The surface of photosystem I reaction center subunit IV, a cyanobacterial protein, sets a mixed chemical problem at this site. Small and greasy strand residues, A26, A27 and I38, lie beside the positive charges of R5 and R40. N50 and T51 add polar groups close by, and a flexible loop carrying K68 and K70 runs along one edge. A binder has to cover the apolar patch while giving the charged and polar groups suitable partners.

Target sequence: MAIQRGAKVRVLRKESYWYRDVGTVAAVDTSGILYPVIVRFDKINYYNINTNNFREDELEVVEEPKPKAKASS

The binder is a nanobody, a single antibody domain that reaches its target mainly through three loops, CDR1, CDR2 and CDR3. Residues are numbered sequentially along each chain.

Starting nanobody sequence: DVQLVESGGGLVQPGGSLRLSCAYSGSSFKVLFVDWYRQAPGKERELVAGIFFDDPDYADSTNYADSVKGRFTISRDSAKNTVYLQMNSLKPEDTAVYYCNAFVYPDDEFYIYWGQGTQVTVSS

The predicted pose of the binder on its target:
Amino acid sequence: MAIQRGAKVRVLRKESYWYRDVGTVAAVDTSGILYPVIVRFDKINYYNINTNNFREDELEVVEEPKPKAKASS
Amino acid sequence: DVQLVESGGGLVQPGGSLRLSCAYSGSSFKVLFVDWYRQAPGKERELVAGIFFDDPDYADSTNYADSVKGRFTISRDSAKNTVYLQMNSLKPEDTAVYYCNAFVYPDDEFYIYWGQGTQVTVSS
């Protein structure tokens, strides 16, 4: 199952500052780049960065995205 | 390039309210999310609230730190390119510099921008 924006994912990359932390997928790049899954975290690293790029195999989906709610028309 | 400008900080008594604004401007960009962070003296910068932008037909998704749930509300006005943080029932422990952080998608690349910060002081 492809990882989608809004999913909650746990980081499996041991070298990552966010190893085993859970973040939210902010975007999935479709241009063919090596690390297409961009994850937003609720804490920043020592460089004040709150996102990083991952391959799908570096992430474990722990919660699927919630169904979108329509805005009032 | 994208620029972020925070405003609305100031000195307020405990129990008071402030509304912070994060205005974003620039050319050819799409904002995907905005977070408000804060940093008190001698402490690490911490997440306060976040908003994930959705397409116009759908509601945005919001999230809050436990310490501010029920007191702070994040929202946006897409026509004004501005994200707001409404802070009610302010406490001395809310004293900090508040920063907005935006994740944007200009020209097939993703960028993170930080504002310069706005001081909020809650004191009698």
């Amino acid at each position: 199952m492809a990882i989608q924006r809004g999913a909650k994912v746990r980081v499996l990359r041991k070298e990552s500052y966010w190893y085993r932390d859970v973040g939210t997928v902010a975007a999935v790049d479709t241009s063919g780049i090596l690390y297409p899954v961009i994850v937003r975290f609720d804490k920043i690293n020592y460089y004040n960065i709150n996102t990083n790029n991952f391959r799908e195999d570096e992430l474990e989906v722990v919660e699927e995205p919630k169904p979108k709610a329509k805005a009032s028309s | 390039d994208v620029q972020l400008v925070e405003s609305g900080g100031g000195l307020v008594q405990p129990g008071g309210s402030l509304r912070l604004s994060c205005a974003y401007s620039g050319s050819s960009f799409k904002v995907l999310f905005v977070d408000w962070y804060r940093q008190a003296p001698g402490k690490e910068r911490e997440l306060v609230a976040g908003i994930f932008f959705d397409d116009p037909d759908y509601a945005d998704s919001t999230n809050y730190a436990d310490s501010v749930k029920g007191r702070f509300t994040i929202s946006r006005d897409s026509a004004k390119n501005t994200v707001y943080l409404q802070m009610n029932s302010l406490k001395p422990e809310d004293t900090a510099v508040y920063y907005c952080n935006a994740f944007v998608y200009p020209d097939d690349e993703f960028y993170i921008y930080w504002g310069q910060g706005t001081q909020v002081t809650v004191s009698s």

Both the structures and the outcomes described here are computed, taken from predicted complexes judged at their interface, and nothing was measured.

In the starting model, CDR1 placed F33 on target residues A26, R40 and T51, and D35 in a salt bridge with R40. CDR2 laid F52 across R5, T24, A26 and R40, while D54 paired with K68. CDR3 covered the apolar strands with F103 and F110.

Trial 1 combined F52M and D54Y in CDR2 with Y105R in CDR3. The set was predicted to impair binding, so the starting design remained the working design. F52 had packed on the target's strands and D54 had held K68 by charge, whereas Y105 had no steady contact. The variant could not be placed on the target with confidence, so its contacts cannot show which substitution did the harm.

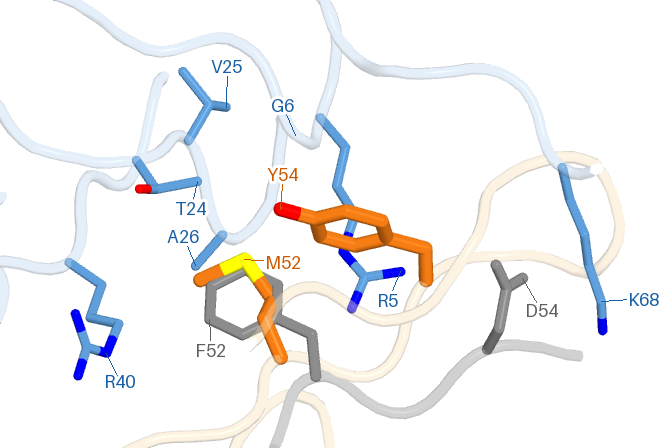
Close-up of F52M and D54Y, with the old side chains in gray, the new ones in orange and target residues, including R5, A26, R40 and K68, in blue. Dashes in these pictures mark polar contacts in a single prediction; the text goes by what most predictions agree on, which may be fewer bonds.

Trial 2 made two substitutions in CDR3, Y105R and I112N. Together they were predicted to improve binding, and both were carried forward. I112 had packed on target T51; N112 instead formed a hydrogen bond with N50. R105 made only slight contact with D29, and the unchanged F103 now also reached A26. D35 lost its own hydrogen bond to N50, though not its salt bridge. A polar side chain probably suits the amide of N50 better than isoleucine did, but the two changes were not separated.

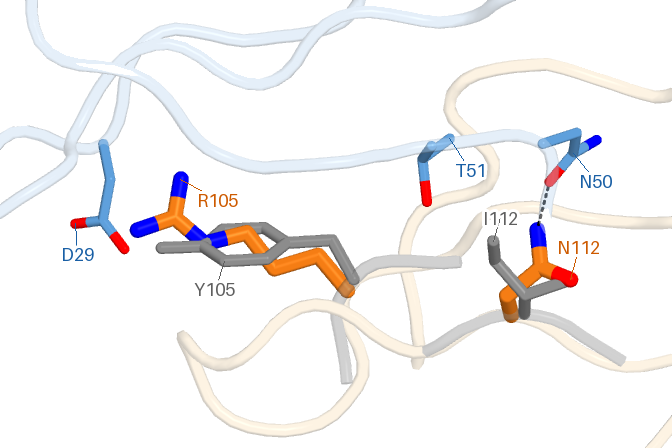
Close-up of I112N and Y105R beside target residues D29, N50 and T51.

Trial 3 tested F33M and D35W in CDR1 together with R105N in CDR3. Predicted binding was impaired, and the working design stayed as it was. M33 kept its packing on A26 and R40 but lost T51. W35 packed on T24, R40 and F41, yet the salt bridge between D35 and R40 was gone; N105 had no steady contact. The likeliest reason is that neutral tryptophan, however large, cannot replace the negative charge facing R40.

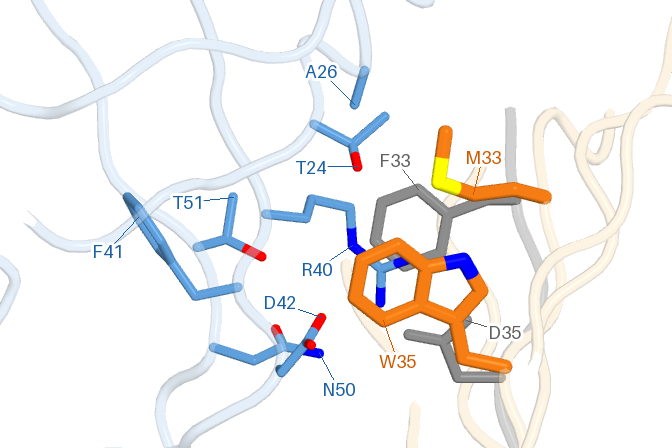
Close-up of F33M and D35W with target residues including A26, R40, F41 and T51.

Trial 4 brought together D54G and Y58S in CDR2 and F103S in CDR3. This was predicted to impair binding severely, and none of it was kept. In the working design D54 and Y58 both engaged K68, and F103 packed on A26, I38 and T51. All three replacements were smaller, which may have left the surface poorly covered, but the model gave no reliable placement from which to check this.

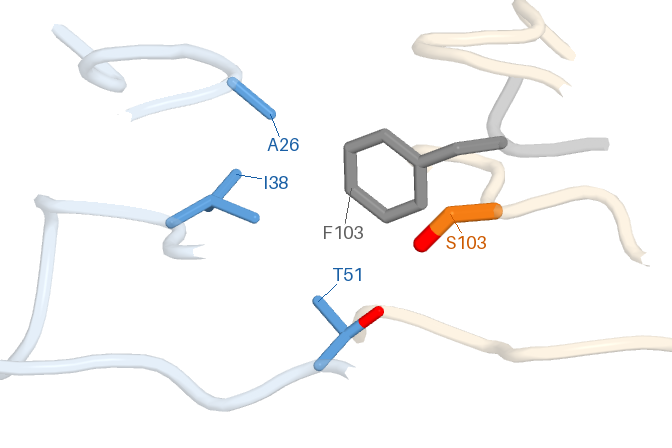
Close-up of F103S near target residues A26, I38 and T51.

Trial 5 joined F33A in CDR1 to F52M and Y58L in CDR2. The model predicted weaker binding, so the working design was unchanged. A33 only grazed R40, where F33 had covered A26, R40 and T51. M52 shifted to R5 and G6, giving up T24, A26 and R40, while L58 still packed on K68. The loss probably reflects poorer cover of the strands once two aromatic rings had gone, although their shares cannot be separated.

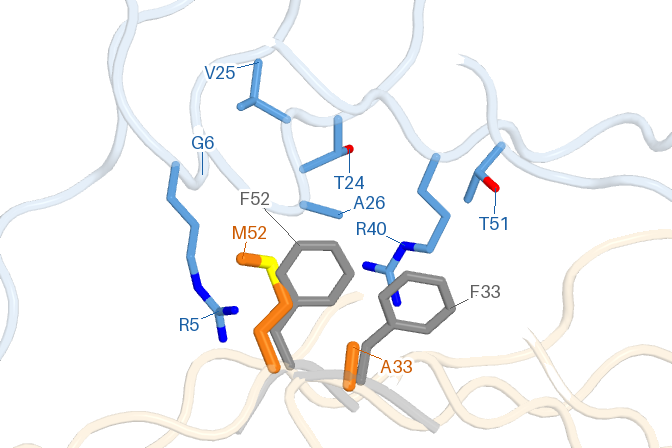
Close-up of F52M and F33A around target residues including R5, G6, A26, R40 and T51.

Trial 6 placed glutamine at three positions: L32Q in CDR1, D54Q in CDR2 and N101Q in CDR3. Binding was again predicted to be impaired, and the substitutions were dropped. Q32 reached R5 through its side chain, replacing the backbone hydrogen bond of L32, and Q101 preserved the bond to N50. Q54, however, lost the salt bridge with K68 and touched R5, G6 and P65 only lightly. The backbone bonds from D57 to A71 and from A59 to A69 also disappeared. Removing the charge opposite K68 may have loosened CDR2 along this edge.

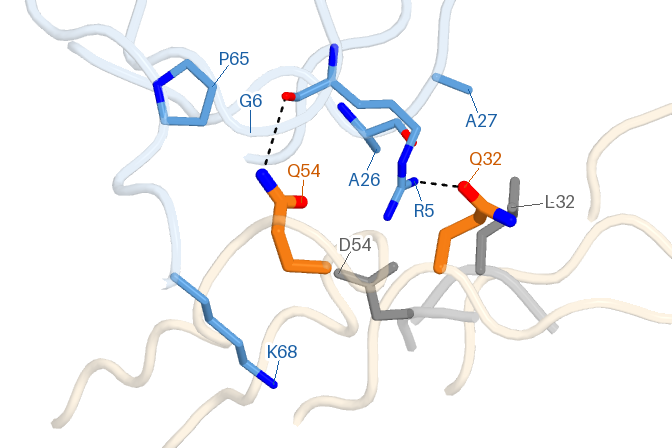
Close-up of L32Q and D54Q with target residues including R5, G6, P65 and K68.

Trial 7 paired L32F in CDR1 with D54E and D57S in CDR2. Predicted binding was essentially unchanged, and the working design was retained. F32 kept the backbone bond to R5 and added packing on A27. E54 preserved the salt bridge with K68, and S57 preserved the backbone pairing with A71. That continuity is a plausible reason for the level result: the charge and the backbone contacts all survived.

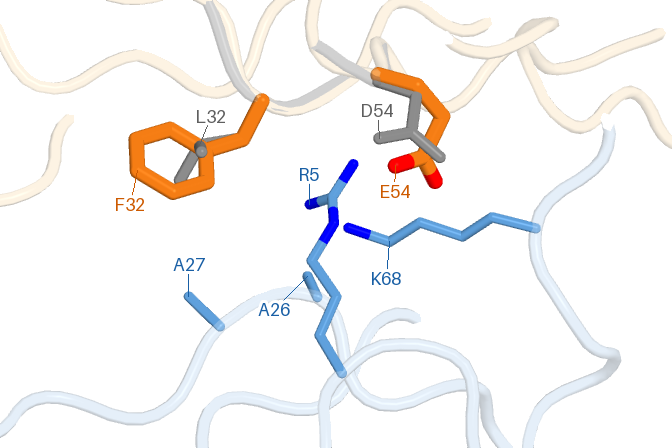
Close-up of L32F and D54E near target residues R5, A26, A27 and K68.

Trial 8 changed one residue in each loop: L32M in CDR1, Y58A in CDR2 and F103Y in CDR3. A large loss of binding was predicted, and the working design stood. L32 had bonded to R5 through its backbone, Y58 had packed on K68, and F103 had covered A26, I38 and T51. No dependable arrangement emerged for the variant, so the contacts do not reveal which change mattered.

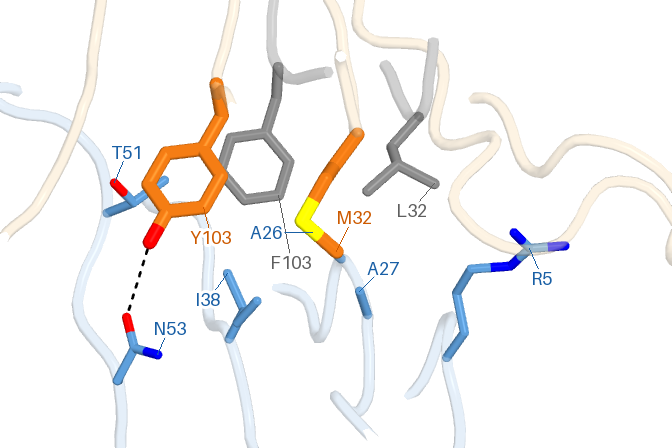
Close-up of F103Y and L32M with target residues including R5, A27, I38 and T51.

Trial 9 combined D57P in CDR2 with F103L and D108H in CDR3. The combination was predicted to improve binding, and all three substitutions joined the working design. P57 kept the backbone hydrogen bond to A71 and added packing on K70. L103 touched A26 and I38 only lightly, a weaker contact than F103 had made, and H108 just reached D29. Elsewhere, A59 gained packing on A71 and N112 added a hydrogen bond to T51. The apolar surface of proline against K70 may have helped, but the trial does not isolate it.

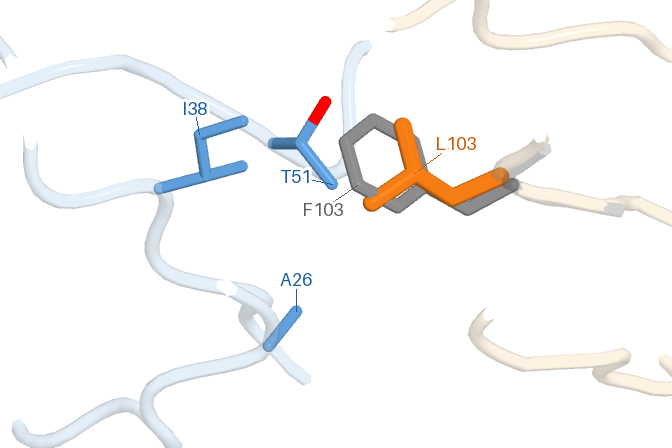
Close-up of F103L near target residues A26, I38 and T51.

Trial 10 introduced F29I in CDR1 with F53L and D54Y in CDR2. It was predicted to improve binding, and the working design took on all three. I29, like F29, had no steady contact, and L53 preserved the backbone bond to R5. Y54 gave up the salt bridge with K68 but packed on both R5 and K68. An aromatic ring can lie against the long side chains of arginine and lysine, which may have repaid the lost charge pair. D35 also regained its hydrogen bond to N50, while F52 lost its contact with R5.

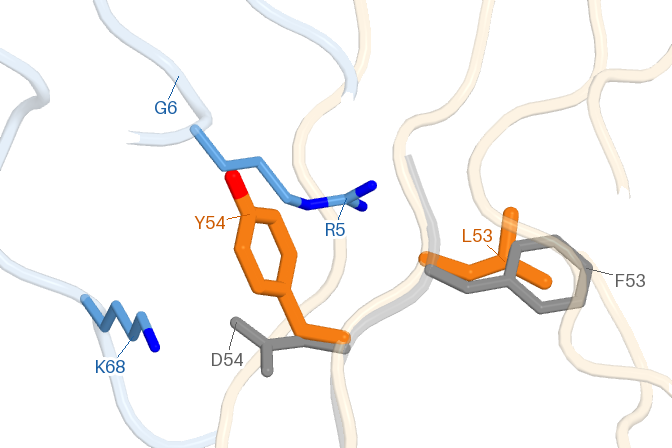
Close-up of D54Y and F53L with target residues R5, G6 and K68.

Trial 11 tried F52M and D55E in CDR2 with F110R in CDR3. Binding was predicted to be greatly impaired, leaving the working design intact. M52 held T24 and regained R5 but lost A26 and R40, and position 55 had no steady contact either way. F110 had packed on A27, D29 and I38; R110 had no steady contact at all. A charged, flexible arginine is probably a poor substitute for an aromatic ring over A27 and I38.

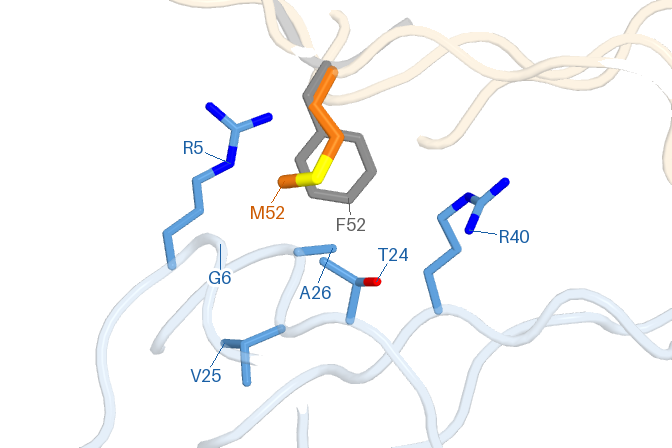
Close-up of F52M with target residues including R5, T24, A26 and R40.

Trial 12 again used F52M and F110R, now with P106V in CDR3. The predicted impairment was large, and nothing was carried forward. F52 and F110 were both packing residues in the working design, while P106 had no steady contact. This time the binder could not be positioned confidently, so no new contacts are available to explain the result.

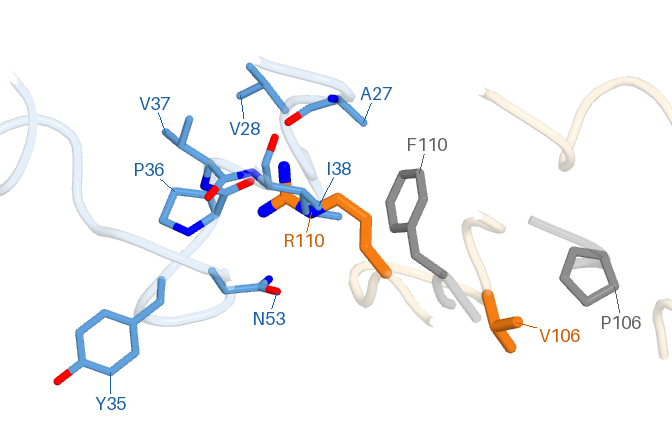
Close-up of F110R and P106V, the variant laid onto the earlier design's pose, with target residues including A27, V37 and I38.

Trial 13 put F52M and F110R alongside Y58D in CDR2. Once more the model predicted a severe loss, and the working design did not change. M52 moved to R5 and G6, away from T24, A26 and R40. D58 made no steady contact, despite its charge being opposite to that of K68, and Y54 lost its packing on that lysine. R110 again found no steady partner. The loss of apolar cover at positions 52 and 110 is the likely common thread.

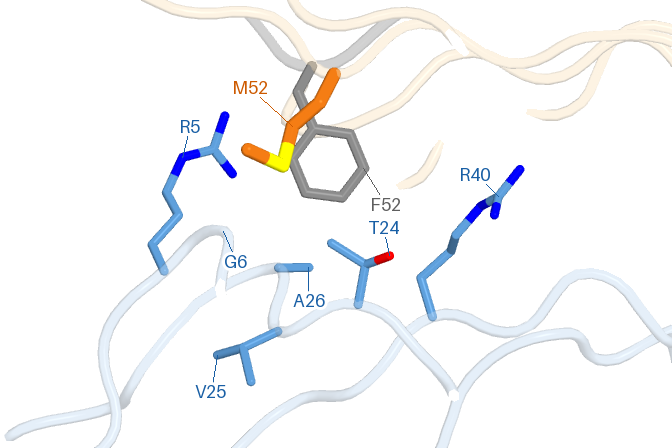
Close-up of F52M with target residues including R5, G6, T24, A26 and R40.

Trial 14 tested Y58L and A59S in CDR2 with L103I in CDR3. This set too was predicted to impair binding greatly, and it was set aside. Before the change, Y58 packed on K68, A59 paired with A69 through the backbone and packed on A71, and L103 lightly touched A26 and I38. These are modest chemical changes, and without a trustworthy pose the size of the loss remains unexplained.

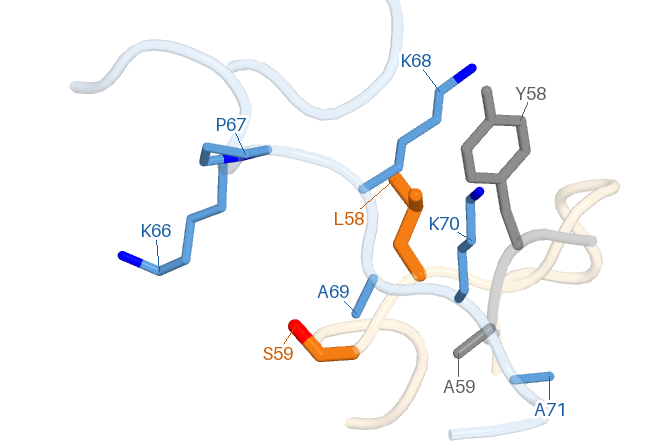
Close-up of Y58L and A59S, the variant laid onto the earlier design's pose, with target residues including K68, A69, K70 and A71.

Trial 15 grouped D35Q in CDR1, Y54N in CDR2 and H108N in CDR3. Predicted binding fell sharply, so the working design was kept. D35 had paired with R40 and bonded to N50, and Y54 had packed on R5 and K68; H108 had no steady contact. Glutamine lacks the charge that D35 offered R40, a plausible source of harm, though the uncertain placement prevents a direct check.

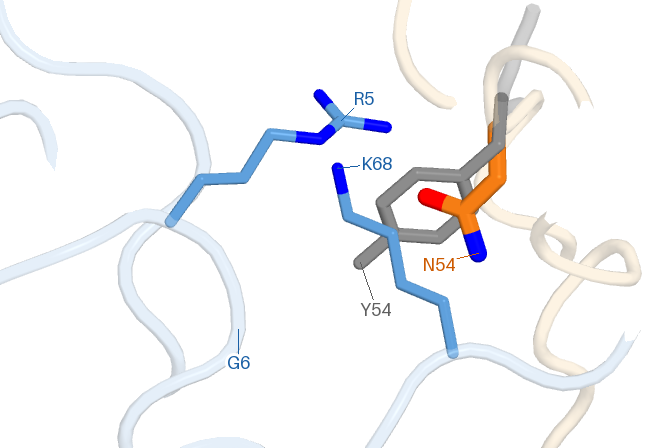
Close-up of Y54N, the variant laid onto the earlier design's pose, with target residues R5, G6 and K68.

Trial 16 combined F33Q in CDR1 with N101Y and L103I in CDR3. The prediction was a large impairment, and all three were rejected. F33 had packed on A26, R40 and T51, N101 had bonded to N50, and L103 had lightly touched the strands. Polar glutamine may suit the surface around A26 less well than phenylalanine, but no settled pose was available to confirm what was lost.

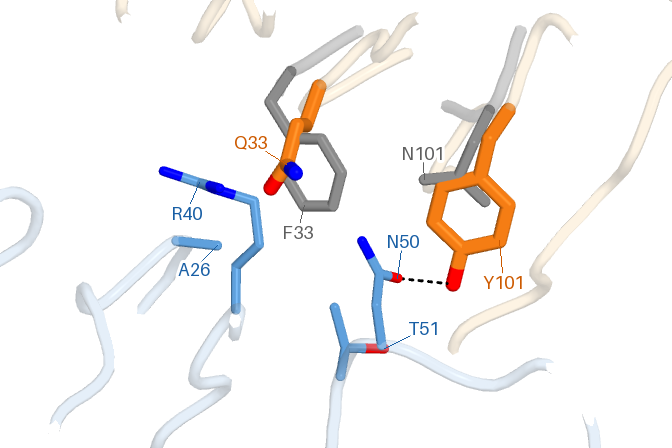
Close-up of F33Q and N101Y with target residues A26, R40, N50 and T51.

Trial 17 paired S28G in CDR1 with F110R in CDR3. It was predicted to impair binding greatly, and the working design was left alone. S28 had no steady target contact, whereas F110 packed on A27, D29 and I38. Suspicion therefore falls mainly on losing that aromatic ring, although glycine could also have disturbed the loop, and the variant had no confident placement.

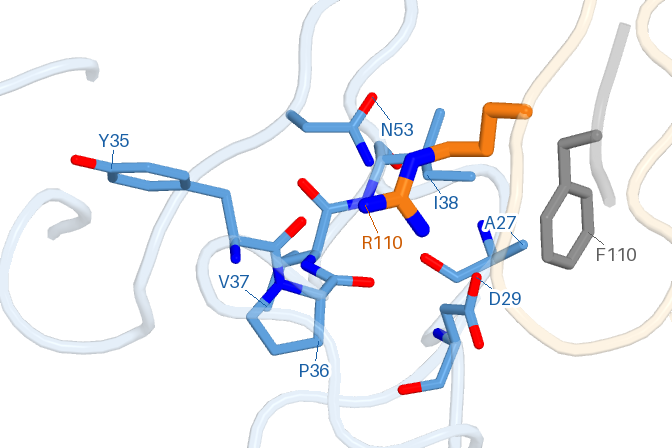
Close-up of F110R, the variant laid onto the earlier design's pose, with target residues including A27, D29, V37 and I38.

The best design overall was therefore the one reached in trial 10, carrying F29I, F53L, D54Y, D57P, Y105R, F103L, D108H and I112N. Its predicted binding was far better than the start's, although its modelled interface was only moderately confident.

Final nanobody sequence: DVQLVESGGGLVQPGGSLRLSCAYSGSSIKVLFVDWYRQAPGKERELVAGIFLYDPPYADSTNYADSVKGRFTISRDSAKNTVYLQMNSLKPEDTAVYYCNALVRPDHEFYNYWGQGTQVTVSS

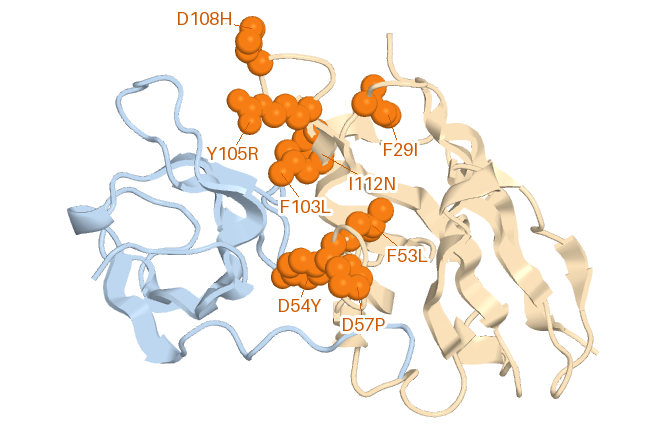
The whole final complex, with the target in pale blue, the binder in pale orange and the side chains that differ from the start as orange spheres.

For this target, the predictions favor a broad aromatic and apolar face over the strands, framed by well-matched polar contacts. F33, F52 and F110 carry much of that face, on target residues A26, A27, I38, R40 and T51. No replacement tried at these positions appeared in an improved design, and F110R accompanied a large loss every time. Other substitutions were always present, so the case for each phenylalanine is strong but not isolated. Position 103 was more permissive: leucine was accepted within an improving set, while serine, tyrosine and isoleucine appeared only in sets with large losses.

At position 35, the predictions favor keeping aspartate opposite R40; neither tryptophan nor glutamine offers its charge. Near N50, asparagine at 112 is favored, and N101 is best left alone, since glutamine kept its hydrogen bond but brought no gain in its set.

Along the lysine-bearing loop, tyrosine at 54 can pack on R5 and K68, though it succeeded in one combination and failed in another. Glutamate held the level by keeping the salt bridge, while glycine, glutamine and asparagine all came in losing sets. Y58 is worth preserving, as none of its replacements was part of a gain. Proline at 57 fits beside K70 and keeps the backbone bond to A71. The main things to avoid are arginine at 110, loss of the negative charge at 35, and stripping aromatic side chains from the center of the interface.